The target was the phage tail assembly chaperone from Ralstonia solanacearum.

Target sequence: MSFKIALSETYRAPVEVTLPNEAGEAETSEFTAVFRRCTTTQLTELAEKSPRLVMAEVLAGWDGLVNGDGTAVPVTVDTRAALLEIPQALQALNQSFWTSVSTARAKN

Starting minibinder: SEEKEEEIEELIEKLIELKEKIEKLKKKLKEVKEDPGGTQEEIDEIEEKIMKAFQKFPLALFLLNEVLN

Folding the sequences together gives this model.
């Protein structure tokens, strides 16, 4: 398995995710994802990959992600892997990343 | 130019196709979730397709904006 080192800029994007809380009730949270900036060639290649592989390559971290009890979820190898295993979180992160691509302002 | 106009038309057609695909997939997902015979495997497959369409829609929109500017 190859390891990629991000040597270029990252950027922040909002994420909205709905997850069950400790009582089993749907609870919507907002947090900030940190994504790696990609070239158009990289984006074209990523668009053909599974959502999980896309996030594995571009998700660098996050801010403001909390557990159901309100405690922060730190950015670690284990928490990142766990987050991407949650279907609703994977969907929300994927949507946030690709929305950020369509609203990109770097070229303007 | 004629080439630029063709590229714009192709991208618009792609965006429309993807939007319709997403709407149909969301409707099918709701039906499977409400169906007693629906399986988790079916749900996972449909959700994967929706996410992949959401990957392609914003990229097509990004490319369209590049052609227009």
């Amino acid at each position: 398995m190859s390891f990629k080192i991000a040597l270029s800029e990252t950027y922040r994007a909002p994420v909205e995710v709905t997850l069950p809380n400790e009582a089993g009730e749907a609870e919507t949270s907002e947090f900030t994802a940190v994504f790696r900036r990609c070239t158009t060639t990289q984006l074209t290649e990523l668009a053909e990959k599974s959502p999980r592989l896309v996030m594995a390559e571009v998700l660098a971290g996050w801010d403001g992600l909390v557990n159901g009890d309100g405690t922060a979820v730190p950015v670690t190898v284990d928490t990142r892997a766990a987050l991407l295993e949650i279907p609703q979180a994977l969907q929300a992160l994927n949507q946030s990343f690709w929305t950020s691509v369509s609203t990109a302002r770097a070229k303007n | 130019s004629e080439e630029k106009e063709e590229e714009i038309e192709e991208l618009i057609e792609k965006l429309i196709e993807l939007k319709e695909k997403i709407e149909k997939l969301k409707k099918k997902l709701k039906e499977v979730k409400e169906d007693p015979g629906g399986t988790q495997e079916e749900i996972d497959e449909i959700e994967e397709k929706i996410m992949k369409a959401f990957q392609k829609f914003p990229l097509a929109l990004f490319l369209l904006n590049e052609v227009l500017n």

All structures and binding effects described here came from computation, not measurement.

## Mutant 1

Glutamate in place of the binder's Gln55, with methionine in place of Phe62, was predicted to impair binding. Gln55 had hydrogen-bonded to the target's Asn94 and the backbone of Ala47 and Lys49, and rested against Trp98. Phe62 had lain against the target's Thr40 and Val101. The mutant could not be placed reliably. Glutamate lacks glutamine's hydrogen-bond donor, a plausible cost, though either swap could have been responsible.

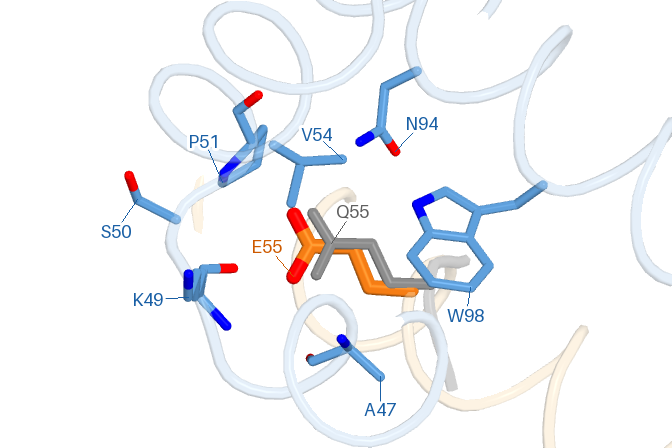
Glutamate at binder position 55, overlaid on the parent pose near Ala47, Lys49, Asn94 and Trp98, with the old side chain gray, the new one orange and target residues blue. These views use one predicted model apiece and draw its polar contacts as dashes; the text counts only contacts that most of the models share.

## Mutant 2

With lysine in place of Leu61 and methionine in place of Phe62, the binder was predicted to bind worse. Leu61 had touched the target's Ser102, and the new pose was uncertain. Adding a charge while removing the neighboring ring may have disrupted nonpolar packing.

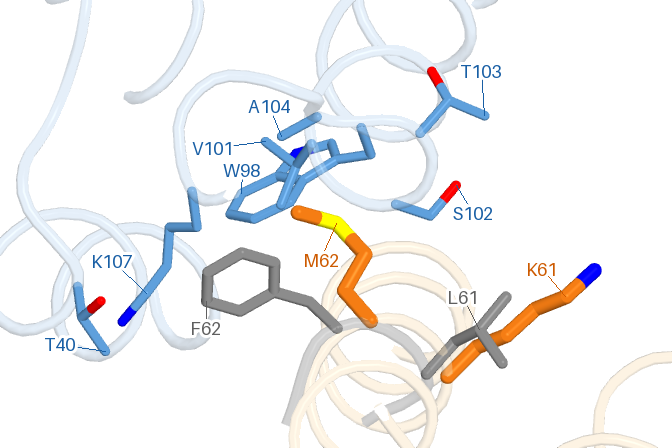
Binder Lys61 and Met62 overlaid on the parent pose near target Thr40, Val101 and Ser102.

## Mutant 3

Aspartate in place of both Leu59 and Glu66 was predicted to diminish binding. Leu59 had nestled against the target's Leu43, whereas Glu66 only grazed Thr40. No dependable pose emerged. A charge beside a leucine is costly to strip of water, making position 59 the likelier, though unproven, cause.

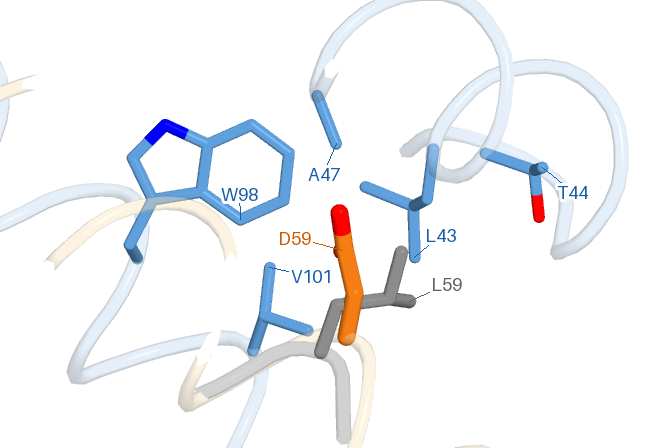
Binder Asp59 overlaid on the parent pose near target Leu43, Thr44 and Ala47.

## Mutant 4

Asparagine in place of Lys56 and valine in place of Leu63 were together predicted to impair binding. Lys56 had formed a salt bridge with the target's Glu48, and Leu63 had brushed Thr40. The mutant's position was unclear. Both new residues favor helices less than the old ones, so the cost could have involved the helix as well as the lost charge.

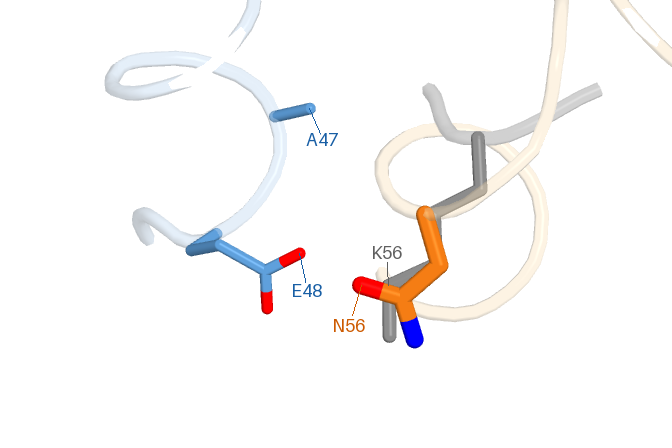
Binder Asn56 overlaid on the parent pose beside target Ala47 and Glu48.

## Mutant 5

Methionine in place of Phe54 was predicted to leave binding about the same. The phenylalanine had scarcely reached the target's Trp98, and methionine made no lasting contact, suggesting that the ring contributed little. The binder's Phe62 gained contact with target Leu43, but the parent sequence was retained.

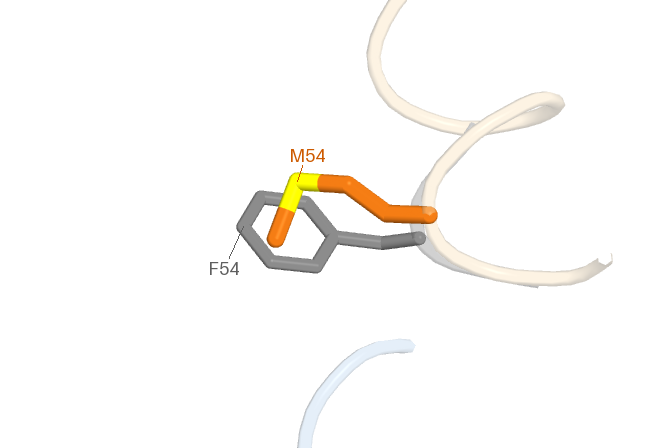
The swap to methionine at binder position 54, with no target residue close enough to draw.

## Mutant 6

This mutant had serine in place of Met51 and histidine in place of Gln55, and was predicted to bind worse. Met51 had fitted against the target's Pro51, Leu90 and Gln91. No trustworthy pose was found. Serine may have been too short to cover that patch, or histidine's rigid ring unable to reproduce the hydrogen bonds of Gln55.

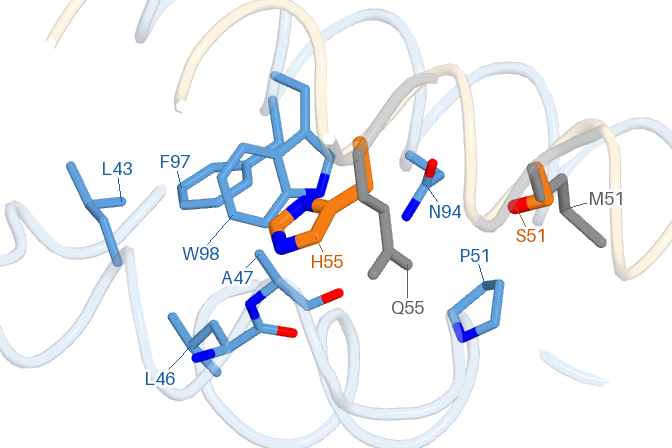
Binder Ser51 and His55 overlaid on the parent pose near target Ala47, Pro51, Asn94 and Trp98.

## Mutant 7

Valine in place of Met51, with glutamate in place of Gln55, was predicted to diminish binding. The new contacts could not be established. Valine is nonpolar but lacks methionine's reach, and glutamate cannot donate hydrogen bonds to the target's backbone carbonyls. Either shortcoming might have mattered.

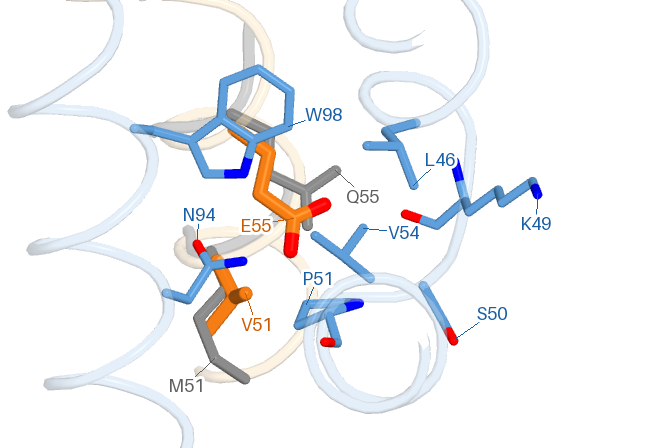
Binder Val51 and Glu55 overlaid on the parent pose near target Lys49, Pro51, Asn94 and Trp98.

## Mutant 8

Valine in place of Leu59 and isoleucine in place of Leu61 were predicted to impair binding. The leucines had met the target's Leu43 and Ser102, respectively, and the mutant had no convincing pose. Both replacements remained hydrophobic but branch close to the backbone, which may have spoiled the fit or strained the helix.

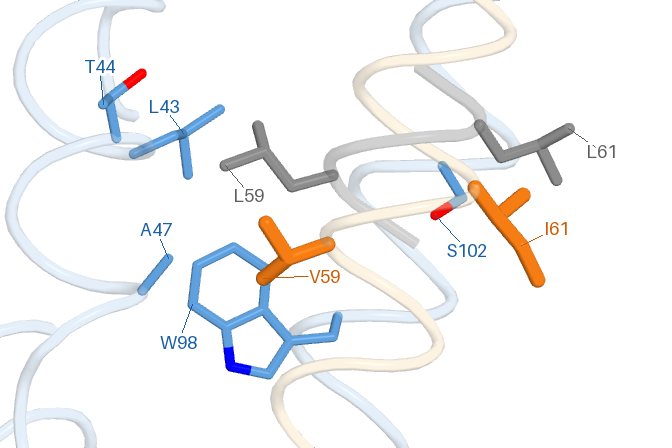
Binder Val59 and Ile61 near target Leu43, Thr44, Trp98 and Ser102.

## Mutant 9

With serine in place of Phe62 alone, the binder was predicted to bind worse. Its placement became uncertain. This single swap isolated position 62, and suggested that a small polar side chain could not cover the target's Thr40 and Val101 as the ring had.

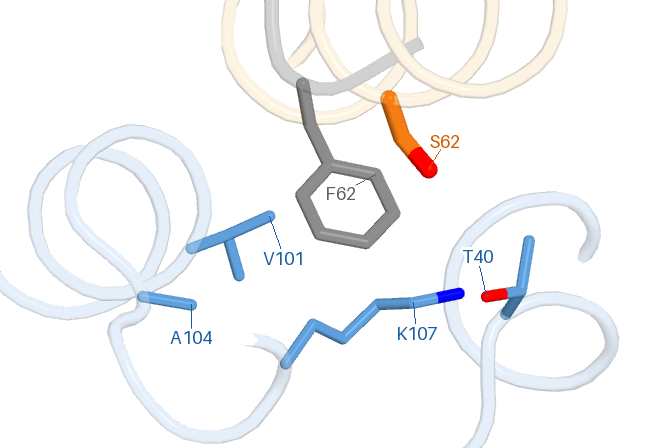
Binder Ser62 overlaid on the parent pose near target Thr40 and Val101.

## Mutant 10

Methionine in place of Leu59 was predicted to diminish binding. Although similar in size and also nonpolar, it gave no reliable pose. Together with the aspartate and valine mutants, this suggested that the surface at the target's Leu43 suited leucine's particular shape.

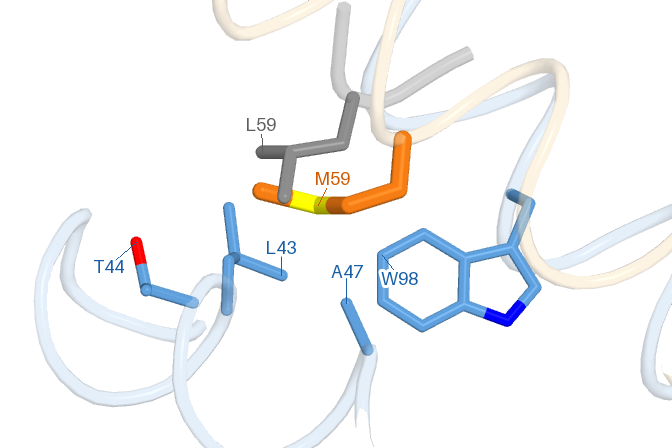
Binder Met59 near target Leu43, Thr44, Ala47 and Trp98.

## Mutant 11

Arginine in place of Lys56, with histidine in place of Phe62, was predicted to impair binding. Arginine kept the charge that had paired with the target's Glu48, and histidine kept a ring to set against Val101. The pose was nevertheless uncertain, and the old contacts offered no clear explanation.

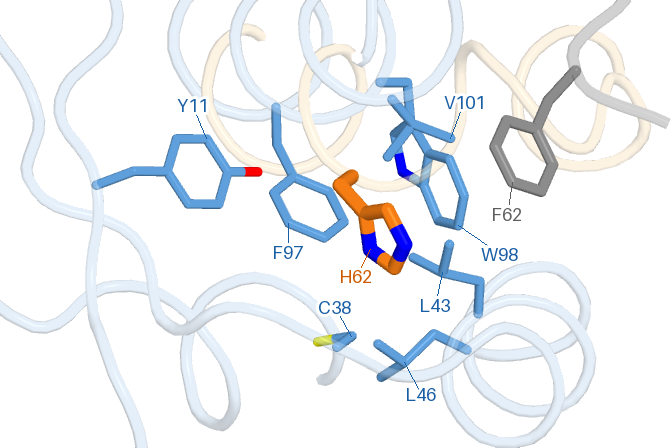
Binder His62 overlaid on the parent pose near target Leu43, Phe97, Trp98 and Val101.

## Mutant 12

The binder with isoleucine in place of Gln55 was predicted to bind worse. It could not be positioned with confidence. Isoleucine's side chain cannot hydrogen-bond to the target's backbone or Asn94, so this single swap supported the inference that the glutamine's amide anchored the interface.

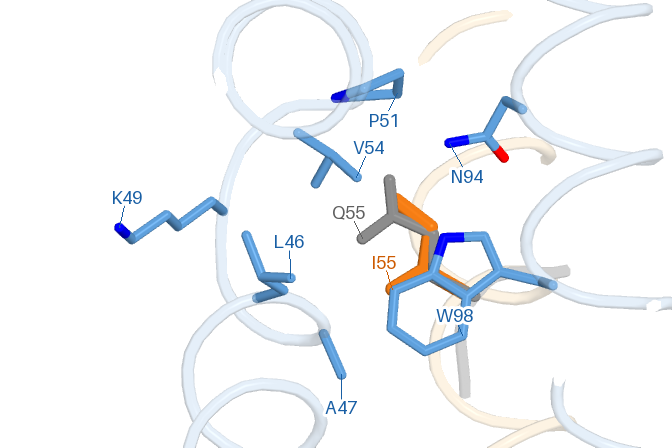
Binder Ile55 overlaid on the parent pose near target Ala47, Lys49, Asn94 and Trp98.

## Mutant 13

Glutamine in place of Met51 and histidine in place of Phe62 left predicted binding essentially unchanged. Gln51 only skimmed the target's Pro51, Gln91 and Asn94. His62, however, hydrogen-bonded to Thr40 and lay against Leu43 and Val101. Elsewhere, binder Leu59 reached target Thr44, and binder Glu66 hydrogen-bonded to Thr40. These gains may have offset looser packing at position 51. Histidine was thus tolerated at 62 in this combination, but the parent sequence stayed.

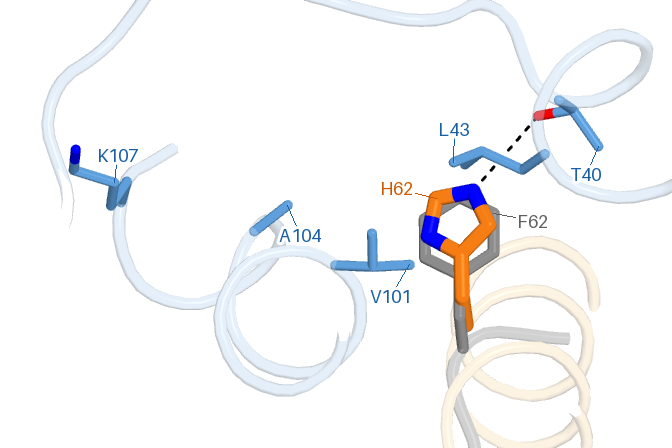
Binder His62 near target Thr40, Leu43 and Val101.

## Mutant 14

Glutamate in place of Gln55 and glutamine in place of Leu61 were predicted to diminish binding. Again the pose was unresolved. Every mutant with Glu55 had fared poorly, consistent with a need for the amide, although each carried another swap. Here, losing leucine's contact with the target's Ser102 might also have contributed.

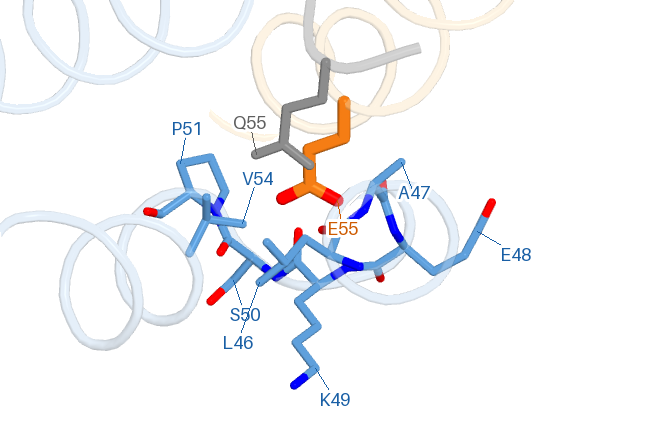
Binder Glu55 overlaid on the parent pose near target Ala47, Lys49 and Pro51.

## Mutant 15

Methionine in place of Lys52 was predicted to boost binding. The lysine had made only glancing contact with the target's Glu48, Lys49 and Pro51, whereas methionine settled against Glu48 and Lys49. Charged residues have nonpolar stems that methionine can cover, and removing a positive charge near Lys49 may also have helped. This mutant became the parent sequence.

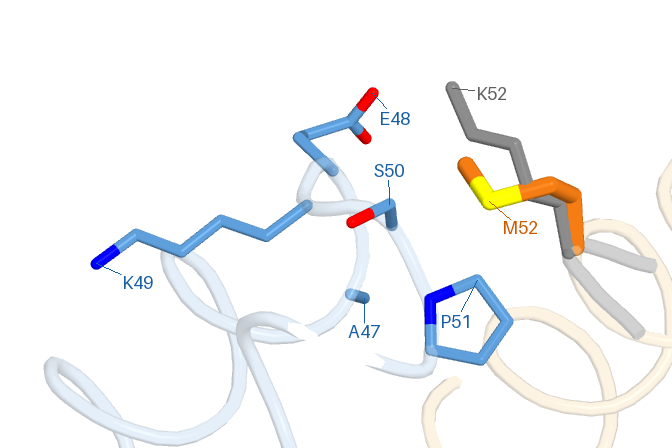
Binder Met52 beside target Glu48, Lys49 and Pro51.

## Mutant 16

With glutamine in place of Phe54 and histidine in place of Lys56, the binder was predicted to bind better. Gln54, like the phenylalanine, hardly touched the target's Trp98. His56 gave up the salt bridge to Glu48, instead resting on Ala47 and hydrogen-bonding to its backbone. The salt bridge therefore appeared dispensable, although neither swap could be credited alone. Both joined Met52 in the parent sequence.

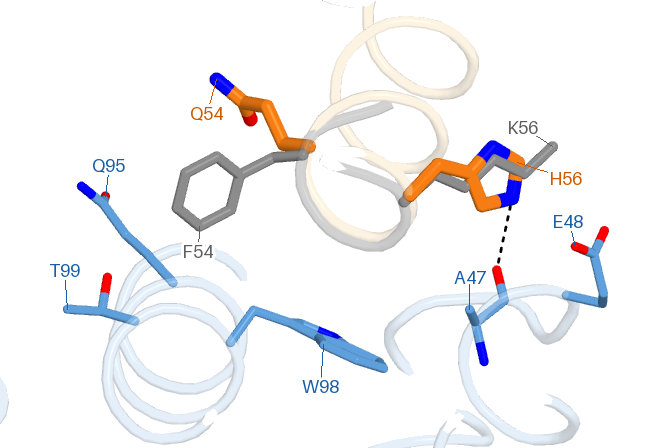
Binder Gln54 and His56 near target Ala47, Glu48, Gln95 and Trp98.

## Mutant 17

Leucine in place of Phe57 was predicted to impair binding. Neither side chain made a persistent contact with the target, so the interface did not explain the result. The ring may have supported the binder's own fold, and it was kept.

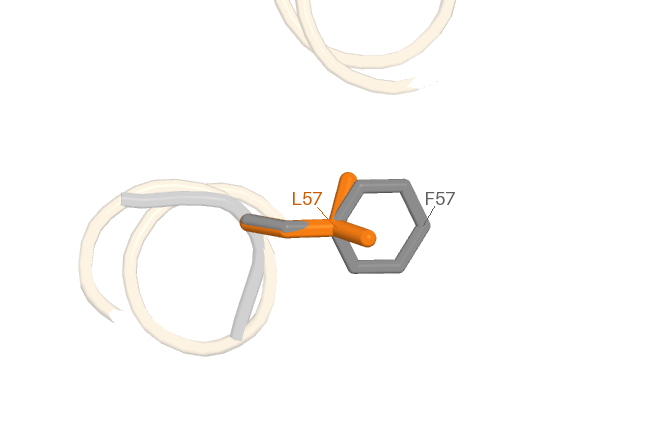
The swap to leucine at binder position 57, with no target residue near enough to show.

## Mutant 18

Lysine in place of His56, with glycine in place of Pro58, was predicted to improve binding greatly. The restored lysine lost histidine's hydrogen bond and only brushed the target's Ala47 and Glu48. Proline had pressed against Trp98, while glycine just grazed Trp98 and Val101. The gains lay elsewhere: binder Glu47 hydrogen-bonded to target Gln91, and binder Gln54 to target Gln95. Proline interrupts a helix's backbone hydrogen bonds, so removing it may have let the helix sit better, though that swap was never tested alone. Both swaps were kept.

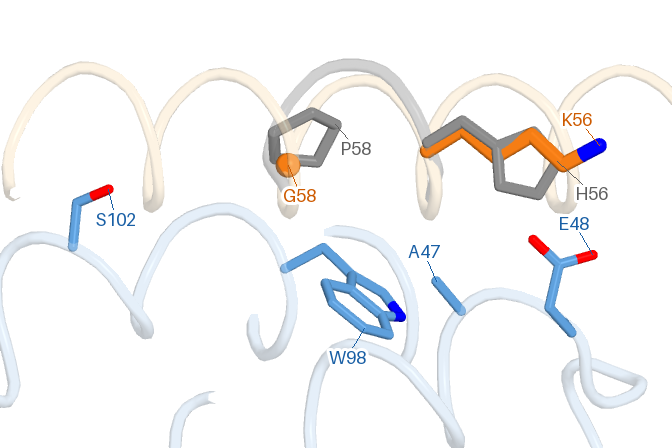
Binder Lys56 and Gly58 near target Ala47, Glu48, Trp98 and Ser102.

## What the predictions favored

Mutant 18 was the best design overall, with a confidently modelled interface and far better predicted binding than the start. It differed from the start by Met52, Gln54 and Gly58.

Final sequence: SEEKEEEIEELIEKLIELKEKIEKLKKKLKEVKEDPGGTQEEIDEIEEKIMMAQQKFGLALFLLNEVLN

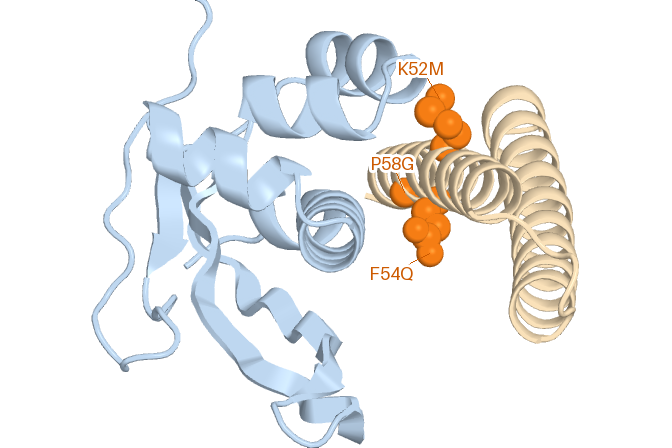
The final complex, with the target pale blue, the binder pale orange and side chains that differ from the start as orange spheres.

The binder's second helix carried the interface. At its center, the predictions favored Gln55, whose amide bonded to the target's Asn94 and the backbone of Ala47 and Lys49 while the side chain leaned on Trp98.

Around it they favored well-fitted nonpolar side chains: Met51 against the target's Pro51, Leu90, Gln91 and Asn94; Met52 against Glu48 and Lys49; Leu59 against Leu43, Thr44 and Ala47; and Phe62 against Thr40, Leu43, Val101 and Arg105. Glutamine at 51 and histidine at 62 were tolerated as a pair.

Polar residues completed the final interface. Binder Glu47, Gln54 and Asn65 hydrogen-bonded to target Gln91, Gln95 and Ser102, respectively, and binder Glu66 bonded to Thr40 and formed a salt bridge with Arg105. Glycine at 58 was favored over proline, at least alongside Lys56, and a salt bridge from position 56 seemed unnecessary.

The predictions argued against replacing Gln55 or Leu59, even with similar residues, against a small polar side chain at 62, and against trading Phe57 for leucine despite its lack of steady target contact. Short side chains at 51 and replacements for Leu61 also fared poorly, though only in combination with other swaps.